The target was a HicA family toxin from Campylobacterales, the toxic component of a bacterial toxin-antitoxin system. The site lay across several beta strands and a neighbouring helix, with hydrophobic side chains, exposed backbone and charged residues all on offer.

Target sequence: MSKNDKLLKELENNPKNVRFEVLEKLLLNNGFNLRGIKGSHHQFTNGKILLTLPYKKPMKTYYVKLVLDAIKDKQ

The starting design was a minibinder of 75 residues: DSEQELIFELQEKLSDEDFVSFLKIYNKVLRTIKDPKEAKKVFRKRIRKVLSGKAAKLAISAFNRIVDVLEAEAQ

The two are predicted to dock like this:
Amino acid sequence: MSKNDKLLKELENNPKNVRFEVLEKLLLNNGFNLRGIKGSHHQFTNGKILLTLPYKKPMKTYYVKLVLDAIKDKQ
Amino acid sequence: DSEQELIFELQEKLSDEDFVSFLKIYNKVLRTIKDPKEAKKVFRKRIRKVLSGKAAKLAISAFNRIVDVLEAEAQ
Repeated sequence: MSKNDKLLKELENNPKNVRFEVLEKLLLNNGFNLRGIKGSHHQFTNGKILLTLPYKKPMKTYYVKLVLDAIKDKQ
Repeated sequence: DSEQELIFELQEKLSDEDFVSFLKIYNKVLRTIKDPKEAKKVFRKRIRKVLSGKAAKLAISAFNRIVDVLEAEAQ
């Protein structure tokens, strides 16, 4: 089981108190690239799915779940 | 005027919950429907099931403008 799969499972079970940098790394490791930034809003895409995440400490669970769903749907 | 800028503008105007709903429907409609007129029609129907009032109007206006920009860029 990959390191990436372990992280996804952990975040599904506990999406609270997740740092932006964790989600960013997860996206970059799963085929997404940073497309642009405006203020705190970071926009990522893999060519099919576009996500915009506001930088927060911690990230709101809405955005954690959005990222997890996007990564799982990538294939 | 770009897709990126229009999405950033919408994100500033909606709650996090409403904006995440917009992104889910946005990505699904653009991924599955290629005809711009059909995409606008389907988006309007789907977004009105989850958003209402001003939020729905803002989301629909943004989506329609994004489709127009994407179509113009494809020319």

Every structure and every effect on binding described here was computed, not measured.

At the start, the binder's first helix faced the strands, with its Glu3 and Glu5 forming salt bridges to target Arg35 and Lys38, respectively. The second helix lay against target Tyr62, Tyr63 and Leu66 and reached as far as target Asp73. Each variant was built from the best design so far, the incumbent, and compared with it.

## Variant 1: Leu23Gln

Swapping Leu23 for glutamine in the binder's second helix greatly improved predicted binding. The leucine had only grazed target Leu50, Leu51, Thr52 and Leu66. Glutamine settled against Thr52 and Leu66 and formed a hydrogen bond to the backbone of Thr52.

A side-chain amide is a natural partner for the exposed backbone of a strand, which probably explained the gain. Nearby, binder Ile7 shifted from target Leu50 to Thr52, and binder Gln11 let go of target Thr52 and Tyr63. This variant became the incumbent.

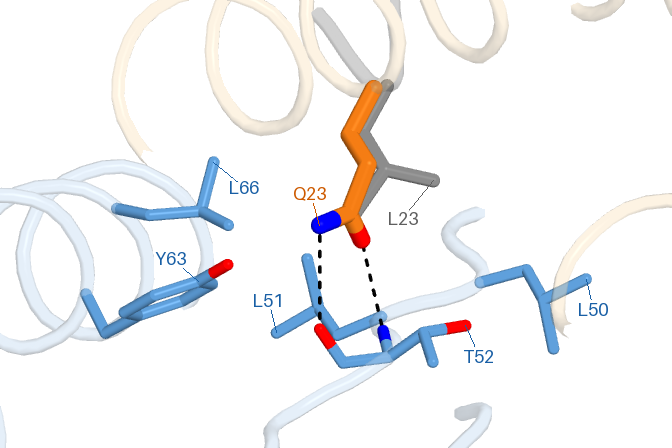
Leu23Gln, with the old side chain in gray, the new one in orange, and target Leu50, Leu51, Thr52, Tyr63 and Leu66 in blue. In every panel, a dashed line is a polar contact in that particular model; only those that persist from model to model count as bonds in the text.

## Variant 2: Gln4Met and Lys24Arg

Gln4Met in the first helix and Lys24Arg in the second together improved predicted binding. Methionine gave up the glutamine's hydrogen bond to target Gln43 but still rested against that residue and also reached target Gly36. Arginine kept the lysine's contact with target Leu66 and added a salt bridge to target Asp69, a carboxylate well suited to its broad, positively charged tip. This comparison alone could not divide the credit, and both swaps were carried forward.

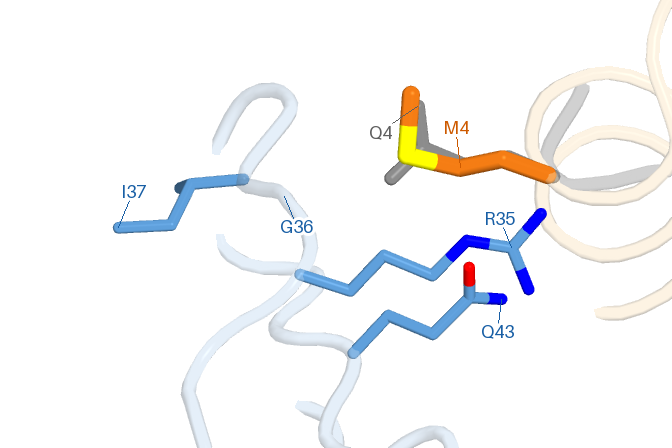
Gln4Met beside target Arg35, Gly36, Ile37 and Gln43.

## Variant 3: Phe19Ile and Arg24Met

Predicted binding was sharply reduced by Phe19Ile and Arg24Met, both in the second helix. Binder Phe19 had spanned target Thr52 and Tyr63, whereas the smaller isoleucine reached only Tyr63. Methionine lay against target Leu66 and Asp69 but had no charge to sustain the salt bridge. Some first-helix contacts shifted too. Losing the ring, the charge or both could have been responsible, and neither swap was kept.

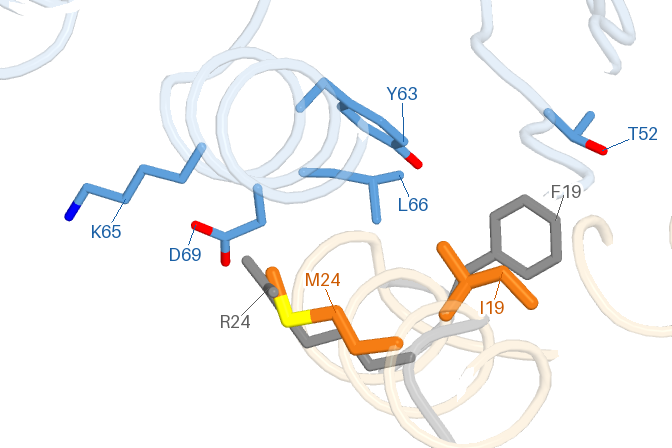
Phe19Ile and Arg24Met with target Thr52, Tyr63, Lys65, Leu66 and Asp69.

## Variant 4: Asn27His

Asn27His, farther along the second helix, greatly reduced predicted binding. Asparagine had nestled against target Ile49 and hydrogen-bonded to the backbone of target Leu50. The histidine could not be placed reliably, so its contacts were unknown. Although also polar, its larger ring may have been unable to reproduce the geometry of the small amide. The incumbent kept Asn27.

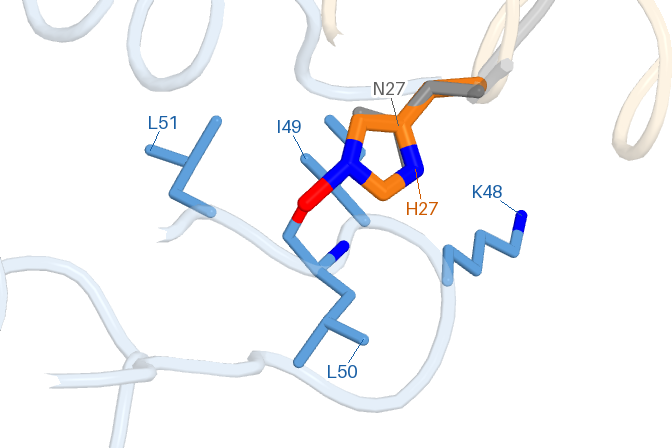
Asn27His next to target Lys48, Ile49, Leu50 and Leu51.

## Variant 5: Glu5Ser

With Glu5Ser in the first helix, predicted binding was essentially unchanged. The glutamate's original salt bridge to target Lys38 was no longer a steady feature of the incumbent, and serine found no lasting partner either. There was apparently little at stake here, and the swap was not adopted.

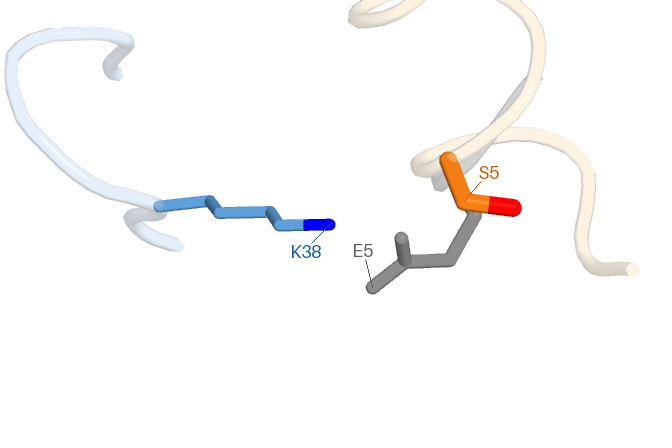
Glu5Ser and target Lys38.

## Variant 6: Phe8Gln

Phe8Gln, also in the first helix, left predicted binding about the same. The phenyl ring had covered target Lys38, His41, Gln43 and Thr52, while glutamine touched only His41. Meanwhile, binder Met4 picked up target Ile37 and Lys38, and binder Glu5 also came against Lys38. Those neighbours may have made up for the missing ring. The incumbent retained Phe8.

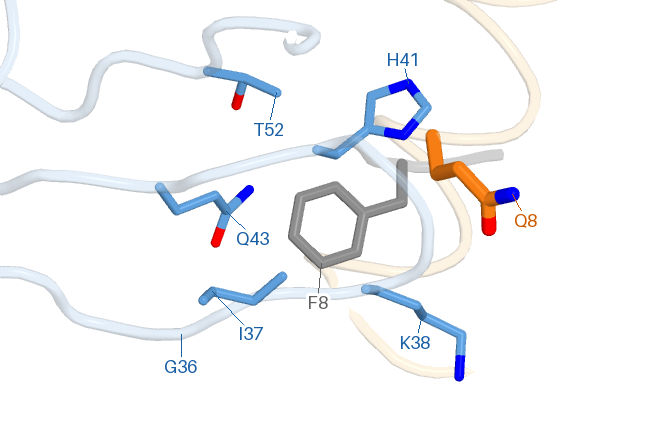
Phe8Gln among target Ile37, Lys38, His41, Gln43 and Thr52.

## Variant 7: Asn27Tyr

The second-helix swap Asn27Tyr brought a large reduction in predicted binding and was discarded. No dependable placement emerged for tyrosine to compare with the asparagine's hold on target Ile49 and the Leu50 backbone. Together with the histidine result, this suggested that the spot suited a compact hydrogen-bonding group better than a ring.

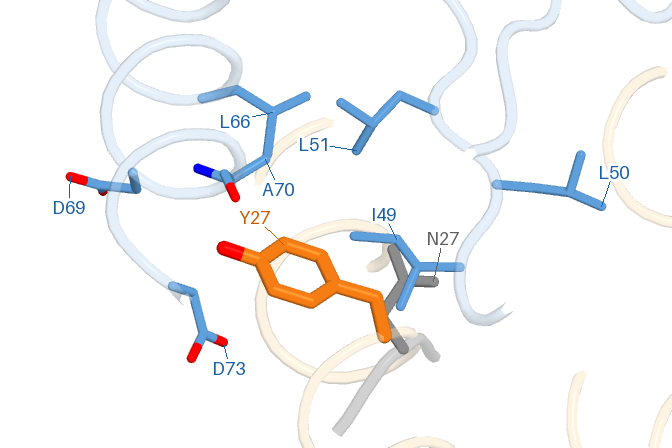
Asn27Tyr with target Ile49, Leu50, Leu51, Leu66, Asp69 and Asp73.

## Variant 8: Glu12Asp

Predicted binding improved with Glu12Asp in the first helix. Glutamate had only brushed target His41, whereas aspartate formed a hydrogen bond to it. The two acids carry the same charge and differ by one methylene group, so the likely advantage was geometric: the shorter, less flexible side chain held its carboxylate where the histidine could use it. Asp12 joined Met4, Gln23 and Arg24 in the new incumbent.

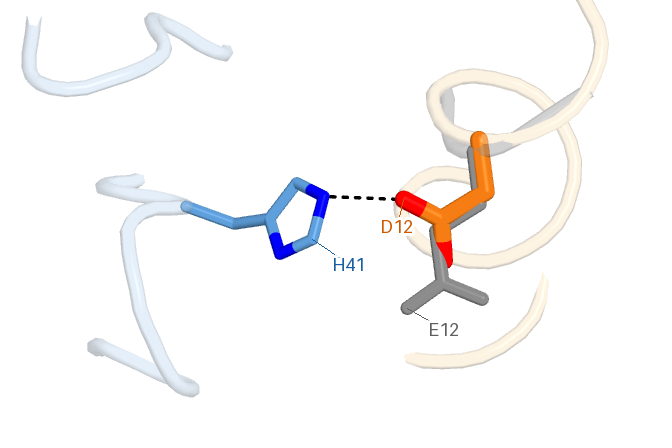
Glu12Asp beside target His41.

## Variant 9: Glu3Tyr and Phe8Asp

Combining Glu3Tyr and Phe8Asp in the first helix strongly reduced predicted binding. Tyrosine preserved the glutamate's contact with target Leu50 but not its salt bridge to target Arg35. Aspartate at position 8 still met target Lys38 and His41 but lost Gln43 and Thr52, and the hydrogen bond from binder Asp12 to His41 disappeared. Either swap could have contributed, and both were dropped.

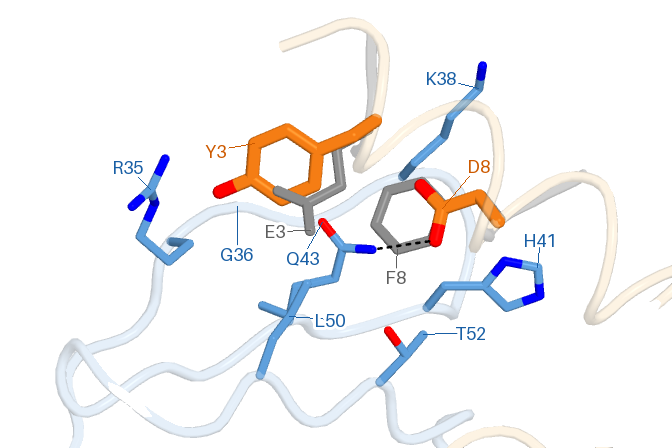
Glu3Tyr and Phe8Asp with target Arg35, Lys38, His41, Gln43, Leu50 and Thr52.

## Variant 10: Phe8Leu

On its own, Phe8Leu reduced predicted binding. Leucine stayed against target Lys38 and His41 but fell short of Gln43 and Thr52. Binder Met4 also lost target Gly36, and binder Asp12 lost its hydrogen bond to His41.

Removing the ring could not be the whole explanation, since glutamine had been tolerated, albeit before Asp12 arrived. The difference may have lain in the neighbouring residues, which gained contacts with glutamine and lost them with leucine. The binder's Phe8 stayed.

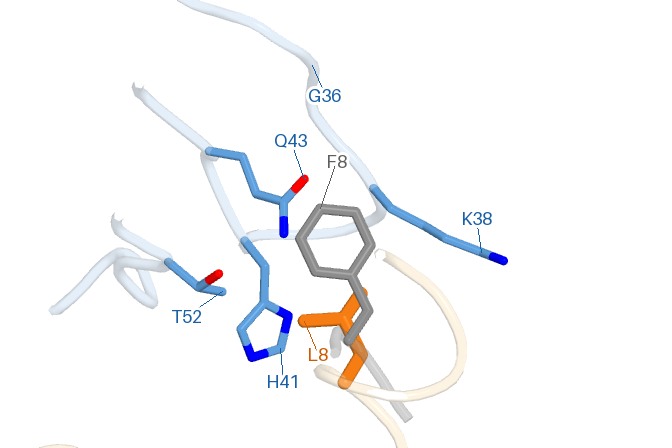
Phe8Leu among target Gly36, Lys38, His41, Gln43 and Thr52.

## Variant 11: Val20Trp and Gln23Phe

When Val20Trp and Gln23Phe entered the second helix together, predicted binding was greatly reduced. Valine had fitted against target Tyr62, Tyr63 and Leu66, and glutamine had bonded to the backbone of target Thr52. The positions of both new rings were too uncertain to interpret. Crowding was plausible, and a phenylalanine side chain cannot replace that hydrogen bond, but the two effects could not be separated. The incumbent stood.

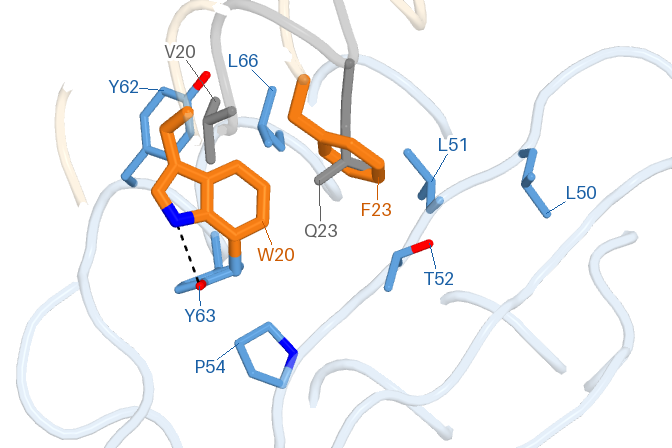
Val20Trp and Gln23Phe with target Leu50, Thr52, Pro54, Tyr62, Tyr63 and Leu66.

## Variant 12: Gln11Val

Gln11Val in the first helix reduced predicted binding and was not kept. Both side chains touched target His41, but only glutamine hydrogen-bonded to it. A new contact between binder Phe8 and target Ile37 evidently did not compensate. The missing bond was a likely cause, perhaps compounded by valine's weaker tendency to form a helix.

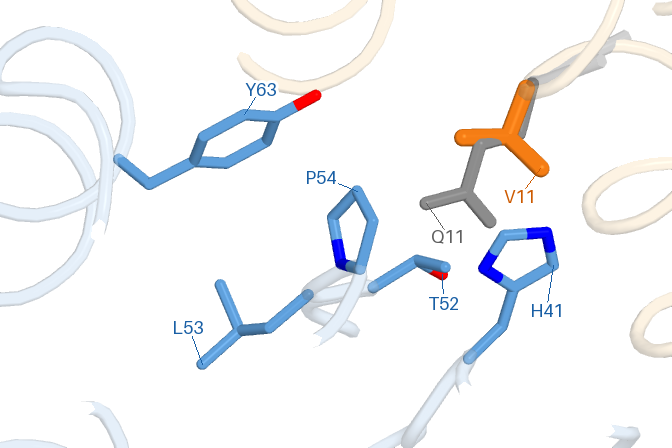
Gln11Val near target His41, Thr52, Leu53, Pro54 and Tyr63.

## Variant 13: Glu17Ile

Predicted binding was effectively unchanged by Glu17Ile, early in the second helix. Isoleucine leaned on target Tyr62 as glutamate had, suggesting that this contact did not depend on charge. Binder Asp12 gained some packing against target His41, with no clear benefit. The incumbent kept Glu17.

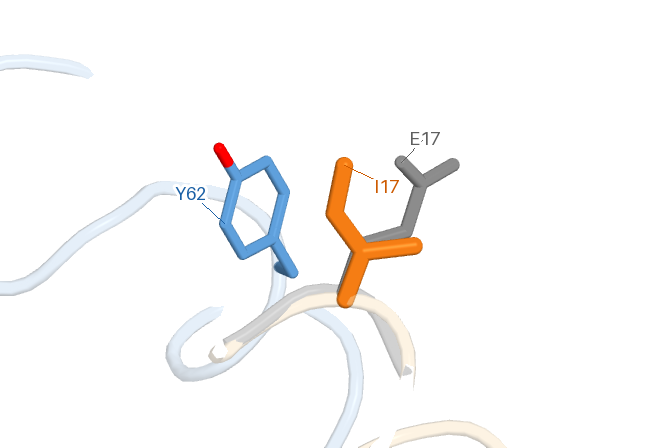
Glu17Ile beside target Tyr62.

## Variant 14: Met4Gln

Met4Gln restored the starting residue and left predicted binding roughly unchanged. Glutamine gave up the contact with target Gly36 and recovered its hydrogen bond to target Gln43, apparently an even trade. This pointed to Lys24Arg as the likelier source of the gain in variant 2, although the binder had since acquired Asp12. Met4 remained in the incumbent.

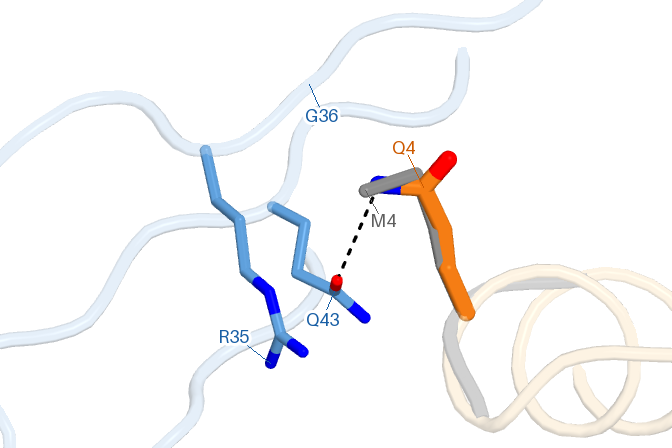
Met4Gln with target Arg35, Gly36 and Gln43.

## Variant 15: Glu3Trp

A steep reduction in predicted binding followed Glu3Trp, near the start of the first helix. Tryptophan maintained contact with target Leu50 but lost the salt bridge to target Arg35, and binder Met4 slipped off target Gly36. As a single swap, this gave more direct evidence than variant 9 that position 3 mattered, probably through its negative charge. It was not carried forward.

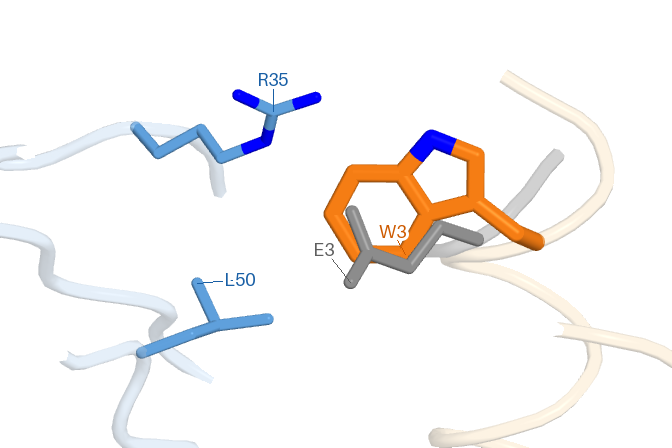
Glu3Trp next to target Arg35 and Leu50.

## Variant 16: Glu17Tyr

After Glu17Tyr, predicted binding stayed about where it was. Tyrosine rested against target Tyr62, like glutamate and isoleucine before it, and pairing the aromatic side chains brought no evident advantage. This second-helix position seemed to accept very different chemistries, and the incumbent was retained.

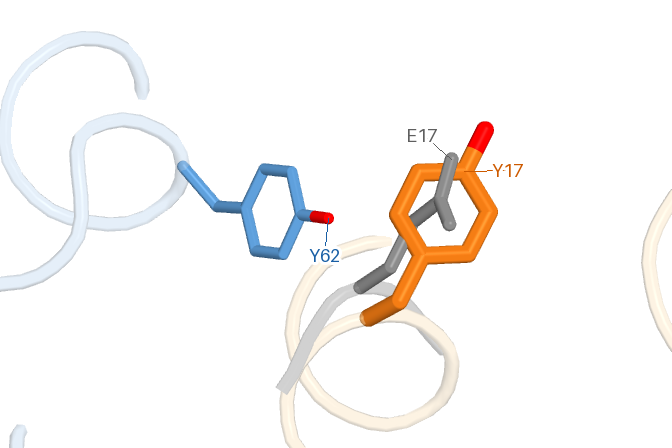
Glu17Tyr alongside target Tyr62.

## Variant 17: Glu3Phe and Lys28Arg

Glu3Phe in the first helix, paired with Lys28Arg in the second, greatly reduced predicted binding. Phenylalanine lay against target Arg35 and Leu50 but could not form the glutamate's salt bridge. Neither lysine nor arginine at binder position 28 engaged the target consistently.

Binder Asp1 took up a salt bridge with Arg35, and binder Tyr26 reached Leu50, yet these did not rescue the design. Given the tryptophan result, losing binder Glu3 was the likelier cause, though Lys28Arg was never tested alone. Neither swap was adopted.

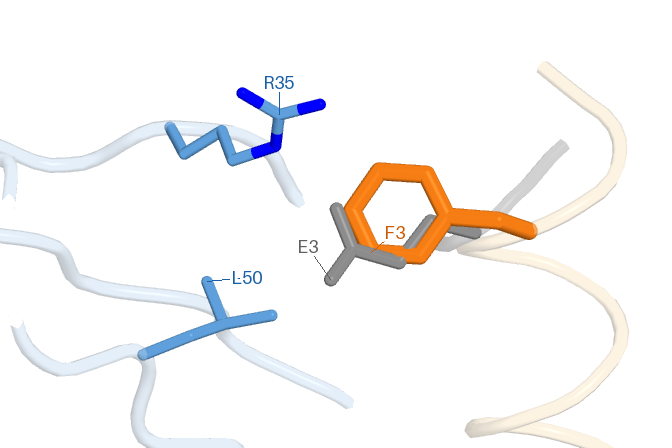
Glu3Phe with target Arg35 and Leu50.

## The final design and the target's preferences

The best design overall was variant 8, carrying Gln4Met, Glu12Asp, Leu23Gln and Lys24Arg. Its predicted binding was greatly improved over the start, and its interface was modelled with confidence.

Final sequence: DSEMELIFELQDKLSDEDFVSFQRIYNKVLRTIKDPKEAKKVFRKRIRKVLSGKAAKLAISAFNRIVDVLEAEAQ

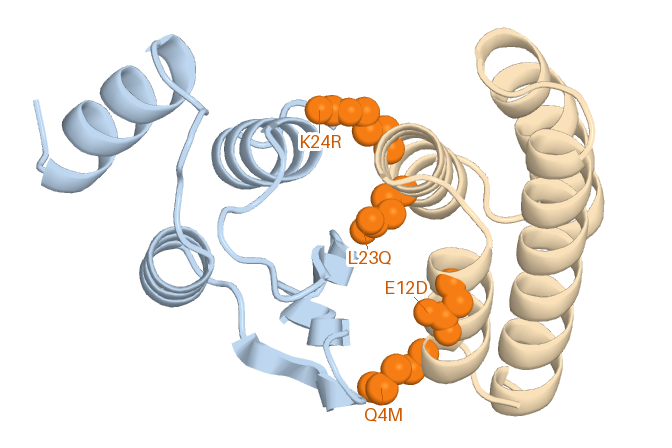
The final complex, with the target in pale blue, the binder in pale orange and the side chains that differ from the start as orange spheres.

The predictions favored amides that reached the target's exposed backbone: binder Gln23 at target Thr52, and binder Asn27 at target Leu50. Around target His41, they favored hydrogen bonds from binder Gln11 and the short acid Asp12. They also favored complementary charges, with binder Glu3 facing target Arg35 and binder Arg24 facing target Asp69. Binder Arg31 paired similarly with target Asp73 but was never varied.

Hydrophobic packing came from binder Ile7 and Phe8 over the strands, and from binder Phe19 and Val20 around target Tyr63. The evidence here was less complete: Ile7 went untested, Phe19 and Val20 were changed only alongside other swaps, and position 8 tolerated glutamine but fared worse with leucine. Binder positions 4, 5 and 17 accepted the alternatives tried.

The changes to avoid, by these predictions, were aromatic rings at binder positions 3 and 27, large rings at 20 and 23 together, and nonpolar replacements for the hydrogen-bonding side chains at 11 and 23. Overall, the predictions favored keeping the existing packing and giving the target's polar groups partners of matching length and charge.